# Designing a minibinder for Cmr5

The target is the bacterial CRISPR type III-B/RAMP module-associated protein Cmr5.

Target sequence: MLNFKNLERDCADSGFLLTNDASNLAKGLSKSDMLLKSDKSKIVNTITKAIGVLSADGPFAYIIWLEYKGSQKDESENIEERVAKIIHQKSFELLKKEEFIKNSNNYKELREIFIGKNENPGICHDIYQMFLVKGILEKMLTYALYSARALEVKETKEKEE

Starting binder: MREAIRRIALEFVENDISSAGRYYEENGGDGYEEFEEDLRYAREVMLDSVERYIEELAEEEEQ

Here is the predicted structure of the unmutated complex.
């Protein structure tokens, strides 16, 4: 299942893409060609909260938290909700890339994929997978956090405000 | 060794499930009965997996 060197690269790539997508989304919502400092803070804070939930509480709690923190509507203007939605989507995509997910293309099914149904065992059925999933997602979020802290923002105070 | 691993795994499961329930309640979710069933099922299958994992470790030691 896992080649450690390929796994680290996949986690890093997903983390950088997560942050890049969050930055682009924020610029689109603010209609700005450069990231606002306040939006960078919201991105960093949301990723930090996600790490806290995953590391301190666990991967199932993390999925539930993402369901409620992330917007269920595409038109939300709340950056923190939109970033949480991106985190949810990237979590799904990474787990699919690492072959924990085989029969879904919908990130909203992630809870059901964990639980499983009837004859289809979920990630929760295998405690090895639960620990692996936690570690994999922690690596992705750590890379995302590092990348988010390095995001360039508009010059402080050169703007007319 | 096995007992420590078992304890860590059990704490992991109970904390994960308890925290999931808390997030659901704090966010005022609808469909509480369905979520309660999800929590109970997730907890059950994870606890079953922990016991299988510990048993596999014991078998590996028997050689």
């Amino acid at each position: 299942m896992l080649n450690f060197k390929n796994l680290e690269r996949d986690c890093a790539d997903s983390g950088f893409l997560l942050t890049n997508d969050a930055s682009n989304l924020a610029k689109g919502l603010s209609k700005s060609d450069m990231l606002l400092k306040s939006d960078k803070s919201k991105i960093v804070n949301t990723i930090t909260k996600a790490i806290g939930v995953l590391s301190a509480d666990g991967p199932f709690a993390y999925i539930i938290w993402l369901e409620y923190k992330g917007s269920q509507k595409d038109e939300s203007e709340n950056i923190e909700e939109r970033v949480a939605k991106i985190i949810h989507q990237k979590s799904f995509e990474l787990l699919k890339k690492e072959e924990f997910i085989k029969n879904s293309n919908n990130y909203k099914e992630l809870r059901e994929i964990f639980i499983g149904k009837n004859e289809n065992p979920g990630i929760c059925h295998d405690i090895y997978q639960m620990f692996l999933v936690k570690g994999i997602l922690e690596k992705m979020l750590t890379y995302a956090l590092y990348s988010a802290r390095a995001l360039e923002v508009k010059e402080t105070k050169e703007k007319e405000e | 060794m096995r007992e420590a691993i078992r304890r860590i795994a059990l704490e992991f499961v109970e904390n994960d499930i308890s925290s999931a329930g808390r997030y659901y309640e704090e966010n005022g979710g609808d469909g509480y009965e369905e979520f309660e069933e999800d929590l109970r099922y997730a907890r059950e299958v994870m606890l079953d997996s922990v016991e299988r994992y510990i048993e596999e470790l014991a078998e590996e030691e028997e050689q």

All structures and binding effects here are model predictions, not experimental findings.

## Step 1

Problem: Is swapping in Arg22Glu and Leu39Tyr on the binder predicted to be neutral for binding?

Solution: No, it is strongly detrimental. In the binder's first helix, Arg22 forms a salt bridge with target Asp57, which the negatively charged glutamate cannot replace. In the second helix, Leu39 rests against target Phe60, while the larger tyrosine finds no steady contact. Either loss could matter. The starting design remains the incumbent, the best so far.

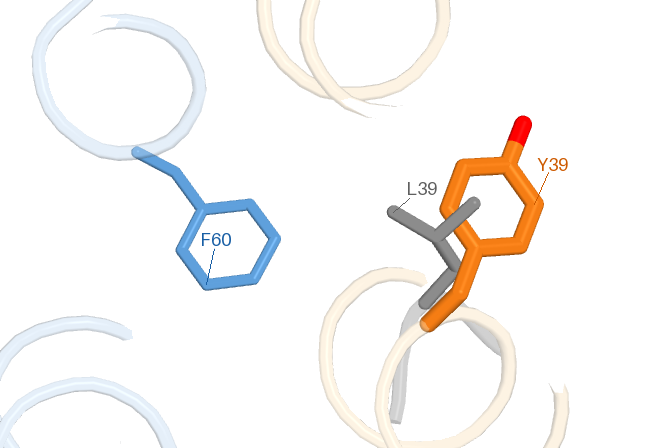
Leu39Tyr beside target Phe60, with the old side chain gray, the new one orange and target residues blue. Each close-up shows one of several predicted models, with close polar atoms joined by dashes; the description keeps to bonds found in a majority of the models.

## Step 2

Problem: Is the binder predicted to bind better with Asn27Gly and Leu39Ala?

Solution: Yes, better. Both swaps give up contact: Gly27 only grazes target Tyr68, and Ala39 only grazes target Phe60. However, binder Ile17 now reaches Phe60 and binder Glu26 reaches Tyr68. Smaller side chains may let the helices settle more closely, even though binder Glu34 approaches the like-charged target Glu112. Both swaps are carried forward.

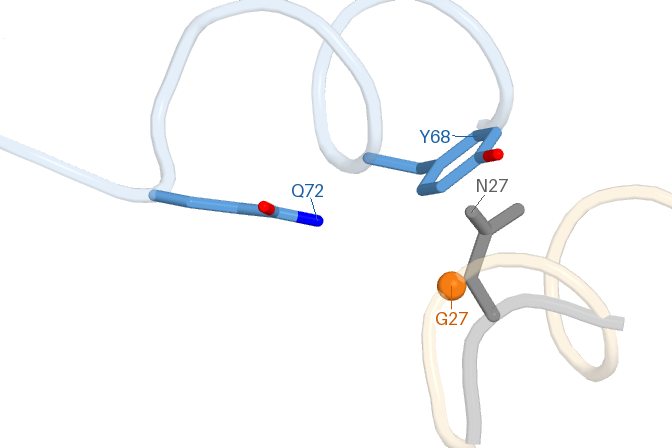
Asn27Gly with target Tyr68 and Gln72.

## Step 3

Problem: What binding outcome is expected from Ala9Leu and Ser49Ala, relative to the incumbent?

Solution: Likely improved. In the first helix, Leu9 reaches target Phe131, where alanine had no steady contact. In the second, Ala49 gives up serine's hydrogen bonds to the backbone of target His125 and Ile127 but nestles against both residues. Binder Phe35 and Ala39 also meet target Phe60, and Glu34 is no longer close to target Glu112. Added nonpolar contact plausibly outweighs the lost bonds, and both swaps join the incumbent.

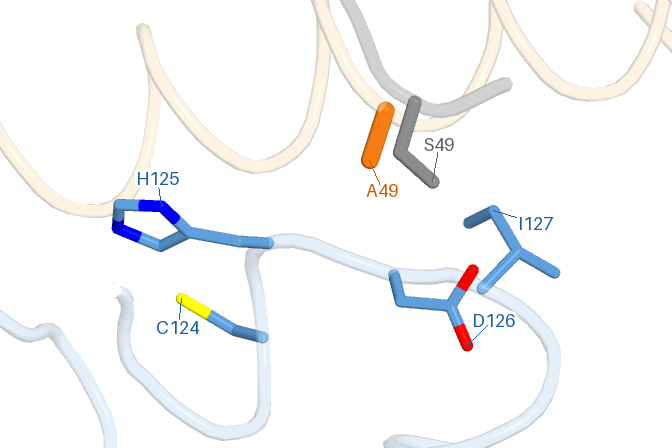
Ser49Ala with target Cys124, His125, Asp126 and Ile127.

## Step 4

Problem: Are Gly28Ile and Glu44Pro predicted to leave binding unchanged?

Solution: No, they are highly detrimental. Neither position touches the target steadily, before or after. Yet proline disrupts helices, and position 44 lies within the second one, while the loop at 28 may need glycine's flexibility. A distorted binder could explain why its Ile17, Ala39 and Ala42 all lose target Phe60. The incumbent stays.

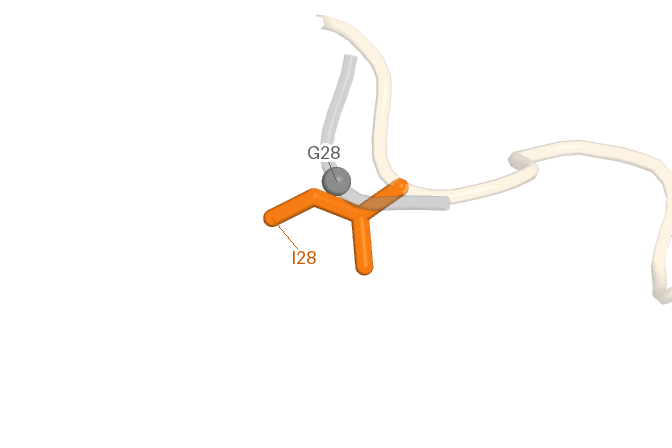
Gly28Ile, with no target residue close enough to be drawn.

## Step 5

Problem: Should Ser19Glu and Tyr23Asn give better predicted binding?

Solution: No, far worse. The variant cannot be placed reliably on the target, so its contacts are unknown. In the incumbent's first helix, Ser19 touches target Asp57, while Tyr23 hydrogen-bonds to Asp57 and covers target Val53, Ala61 and Trp65. Glutamate might repel Asp57, and asparagine offers little nonpolar surface. Neither swap is kept.

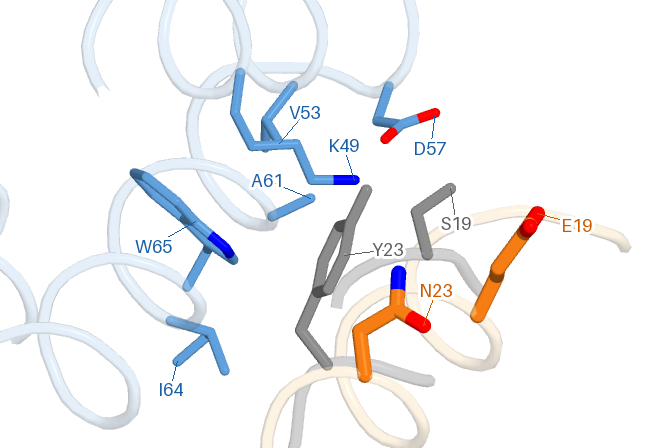
Tyr23Asn and Ser19Glu, laid onto the earlier design's pose, near target Val53, Asp57, Ala61 and Trp65.

## Step 6

Problem: How are Ile17Val and Glu37Ala expected to compare with the incumbent?

Solution: Binding is likely comparable. Valine is one carbon shorter than isoleucine and only brushes target Phe60, while binder position 37 has no steady contact in either form. A little trimming at this edge of the Phe60 patch appears tolerable. The incumbent is unchanged.

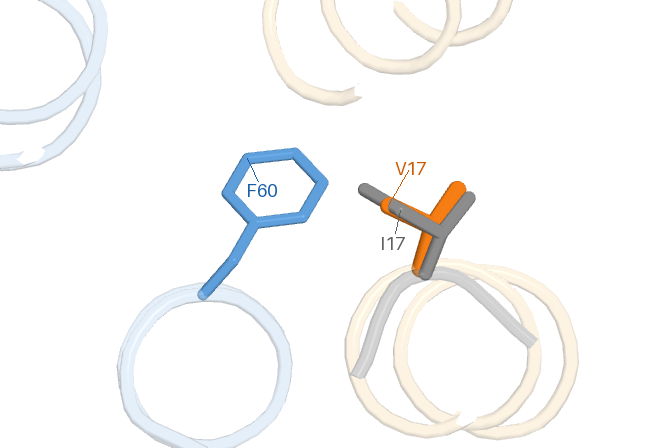
Ile17Val beside target Phe60.

## Step 7

Problem: Is the pairing of Tyr23Ile and Gly28Ile neutral for predicted binding?

Solution: No, it is detrimental. Ile23 keeps target Ala61 and Trp65 and adds Ile64, but loses Val53 and the hydrogen bond to Asp57. Binder Ser19 bonds to Asp57 instead. Ile28 still makes no steady contact, and binder Glu34 again nears target Glu112. This step alone cannot separate the swaps, and both are dropped.

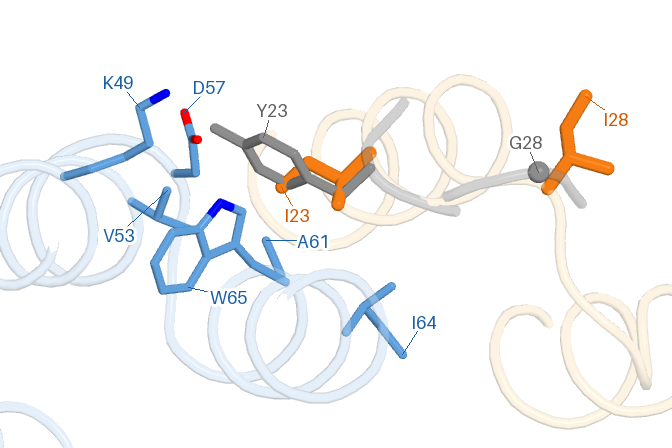
Tyr23Ile and Gly28Ile, with target residues including Asp57, Ala61, Ile64 and Trp65.

## Step 8

Problem: Is the binder expected to bind better with Met1Ser and Tyr23Ile?

Solution: No, about the same. Position 1 has no steady target contact either way. Ile23 again lies against target Ala61, Ile64 and Trp65, with binder Ser19 bonding to target Asp57 and binder Tyr24 meeting Ile64. Isoleucine thus seems an adequate substitute, which points to the loop swap Gly28Ile as the cost in step 7. The incumbent holds.

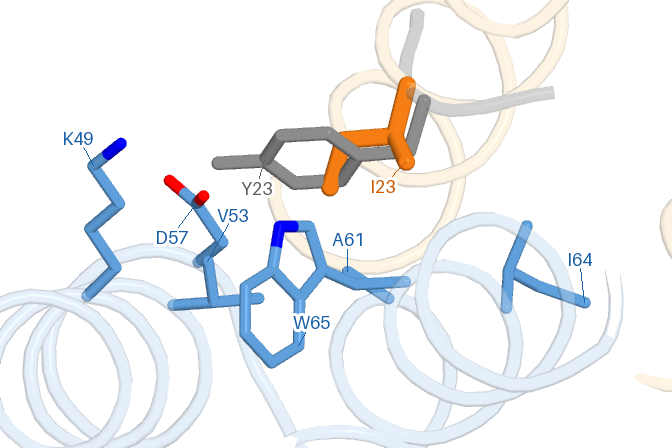
Tyr23Ile with target Val53, Asp57, Ala61, Ile64 and Trp65.

## Step 9

Problem: What should we expect for binding from Ile17Thr and Asp38Asn?

Solution: It is likely to be greatly impaired. Asp38, in the binder's second helix, forms salt bridges with target Arg111 and Lys117. Uncharged asparagine replaces these with a hydrogen bond to Arg111. Meanwhile, the more polar Thr17 leaves target Phe60, as do binder Phe35 and Ala39. Both the lost charge and the thinner nonpolar cover probably contribute. Neither swap survives.

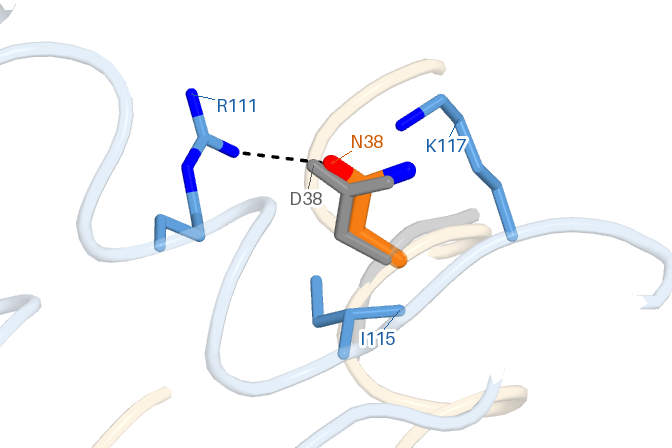
Asp38Asn with target Arg111, Ile115 and Lys117.

## Step 10

Problem: Are Ala20Ser and Val45Ala predicted to be neutral for binding?

Solution: Yes, neutral. Serine is barely larger than alanine and keeps its contacts with target Phe60, Ala61 and Ile64. Ala45 loses target Cys124 but holds His125, which binder Tyr41 now also touches. Small side chains seem acceptable at both sites, but the incumbent remains.

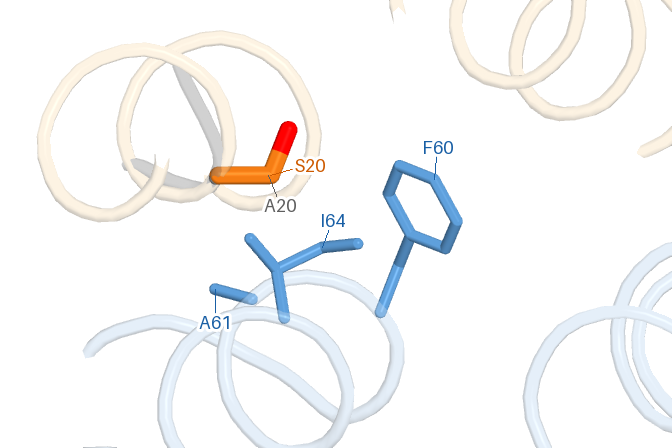
Ala20Ser against target Phe60, Ala61 and Ile64.

## Step 11

Problem: Do Ala20Met and Glu34Trp strengthen predicted binding?

Solution: No, they weaken it. Trp34, in the second helix, lies against target Ile64 and Arg111, where glutamate only skimmed Arg111. But Met20 loses target Ala61, and binder Ile17 and Phe35 lose target Phe60. The extra bulk may prop the surfaces apart, so a new contact need not be a net gain. Both swaps are discarded.

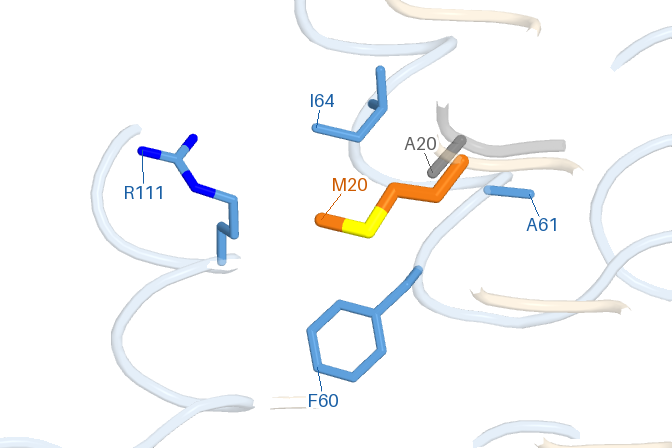
Ala20Met with target Phe60, Ala61, Ile64 and Arg111.

## Step 12

Problem: Relative to the incumbent, what is the binding forecast for Phe12Leu and Val45Ile?

Solution: Likely impaired. The ring of Phe12, in the first helix, spans target Gly58, Pro59, Met130, Phe131 and Lys134. Leucine loses all of these and merely grazes target Asp57. Ile45 adds target Ile115, but binder Ala42 loses it. The missing ring is the likelier cause, though the swaps are not tested apart. The incumbent stands.

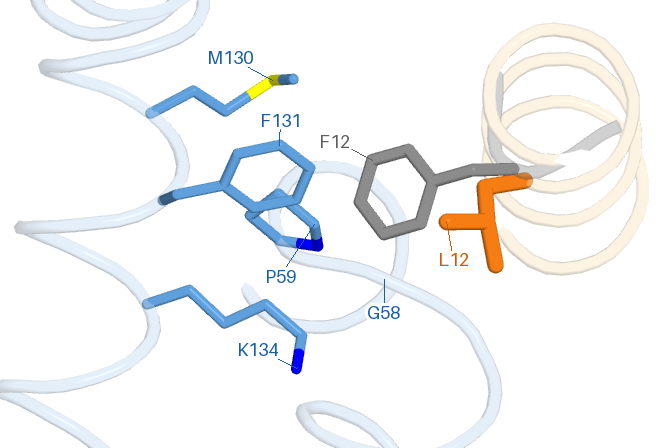
Phe12Leu with target Gly58, Pro59, Met130, Phe131 and Lys134.

## Step 13

Problem: Are Asn15Gln and Ala49Phe neutral as far as predicted binding goes?

Solution: No, they are detrimental. Binder Asn15 hydrogen-bonds to the backbone of target Ala56 and Asp57. The longer glutamine still touches Asp57 but forms neither bond. Phe49 adds target Cys124 and Met130 to alanine's contacts. That gain may not repay the lost bonds, or the ring may itself fit poorly. Neither swap is adopted.

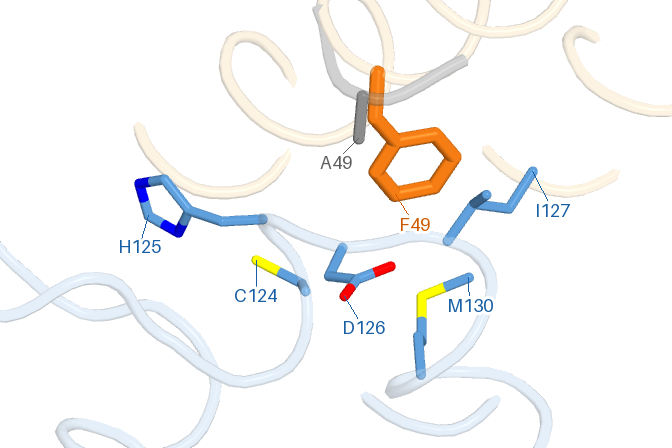
Ala49Phe with target Cys124, His125, Asp126, Ile127 and Met130.

## Step 14

Problem: Is binding predicted to be better with Tyr24Ile and Ala49Tyr?

Solution: No, much worse. Locally both look useful: Ile24 meets target Ile64, which tyrosine hardly reached, and Tyr49 adds a hydrogen bond to target Asp126. Elsewhere, binder Phe35 leaves target Phe60 and binder Ala42 leaves target Ile115. A large residue at 49 may shift the second helix, although the contacts do not clearly explain so large a drop. The incumbent stays.

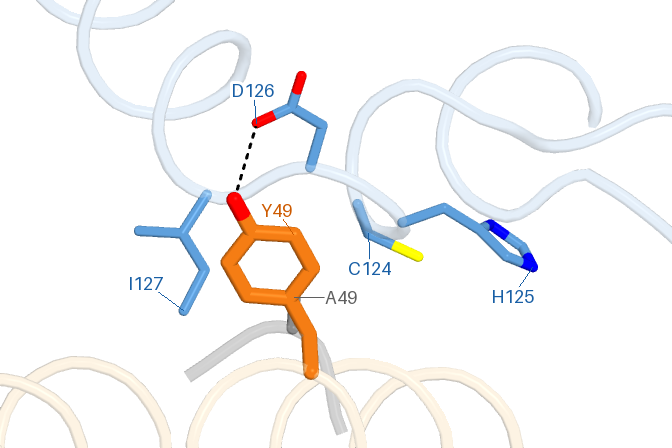
Ala49Tyr with target Cys124, His125, Asp126 and Ile127.

## Step 15

Problem: How is binding expected to fare with Tyr23Ser and Arg52Glu?

Solution: It is likely to be severely impaired. Ser23 hydrogen-bonds to the backbone of target Ala61 and touches Ile64 and Trp65, but loses Val53 and Asp57. In the second helix, Arg52 leans on target His125 and bonds to its backbone, whereas glutamate makes no steady contact. Each helix gives up a hold, so either swap could be responsible. Both are dropped.

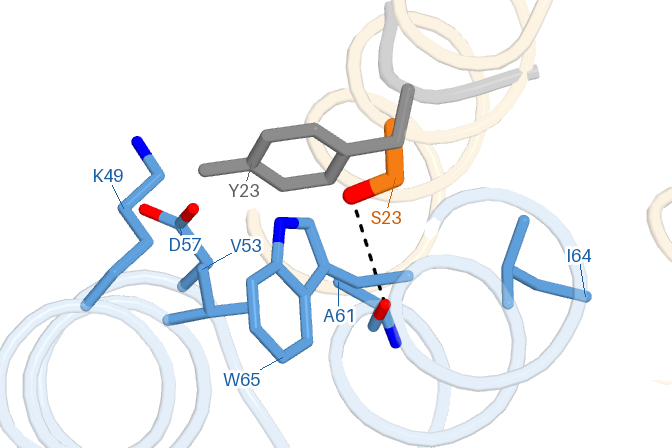
Tyr23Ser with target Val53, Asp57, Ala61, Ile64 and Trp65.

## Step 16

Problem: Would Ala20Tyr and Ala49Leu leave predicted binding as it is?

Solution: No, they are very detrimental, and no trustworthy bound arrangement emerges. In the incumbent, Ala20 sits against target Phe60, Ala61 and Ile64, and Ala49 against target His125 and Ile127. Crowding at these close approaches is a reasonable guess, consistent with steps 11, 13 and 14. The alanines stay.

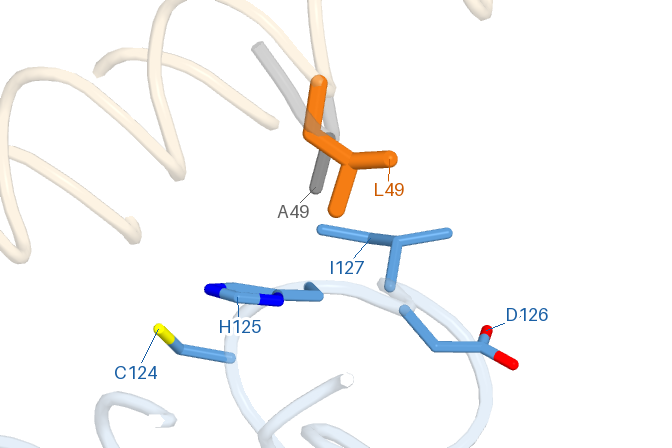
Ala49Leu with target Cys124, His125, Asp126 and Ile127.

## Step 17

Problem: Do Tyr23Ile and Ala39Leu yield better predicted binding?

Solution: No, worse. Ile23 makes the same contacts as in step 8, where it was tolerated, so suspicion falls on the restored Leu39. Like alanine, leucine touches target Phe60, but binder Ile17 and Phe35 lose that ring, and binder Ala42 loses target Ile115. Leucine seems to hold its neighbors away. Neither swap is carried forward.

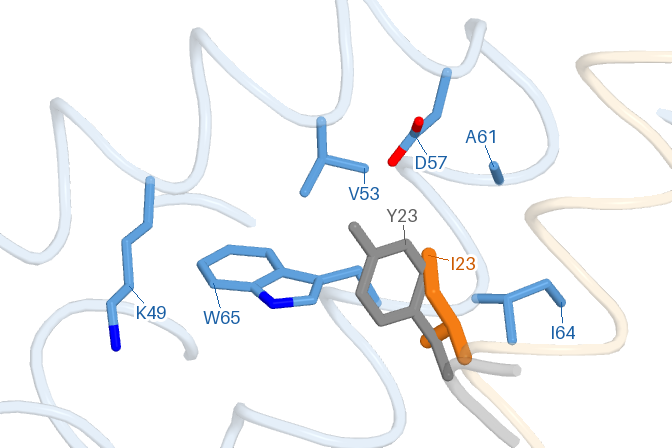
Tyr23Ile near target Val53, Asp57, Ala61, Ile64 and Trp65.

## What Cmr5 wants from a binder

The best design is the incumbent from step 3, carrying Ala9Leu, Asn27Gly, Leu39Ala and Ser49Ala. It is predicted to bind better than the start, with a confidently modelled interface.

Final binder: MREAIRRILLEFVENDISSAGRYYEEGGGDGYEEFEEDARYAREVMLDAVERYIEELAEEEEQ

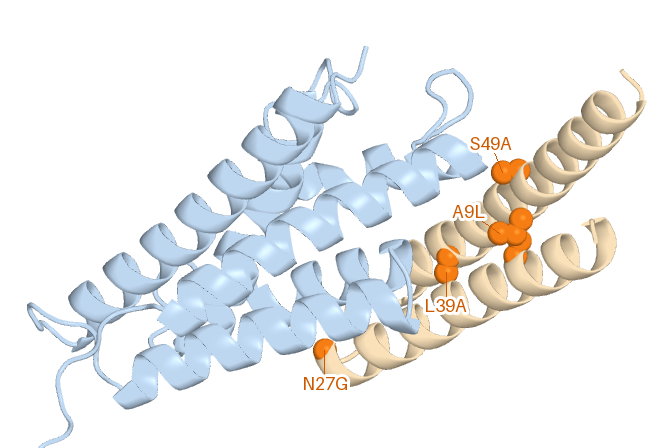
The final complex, with the target pale blue, the binder pale orange and side chains that differ from the start as orange spheres.

The predictions favor two binder helices that share a nonpolar surface around target Phe60, with small residues at binder positions 20 and 39 and larger ones, Ile17 and Phe35, alongside. They also favor alanine at 49 against target His125 and Ile127, an aromatic ring at 12 between target Pro59 and Phe131, and leucine at 9 beside it. Position 23 suits a sizeable residue with nonpolar surface, tyrosine or isoleucine, against target Trp65.

Among the binder's polar residues, the predictions favor keeping Asn15 and Arg22 at target Asp57, Asp38 at target Arg111 and Lys117, and Arg52 at target His125. Binder Asp16 also bonds to the target backbone at Asp57, Phe60 and Ala61, but is never varied.

They disfavor bulk at binder positions 20, 39 and 49, small polar residues at 23, removing or reversing the paired charges, replacing the loop's Gly28, and proline within the second helix. Because every step combines two swaps, these preferences for individual positions remain inferences.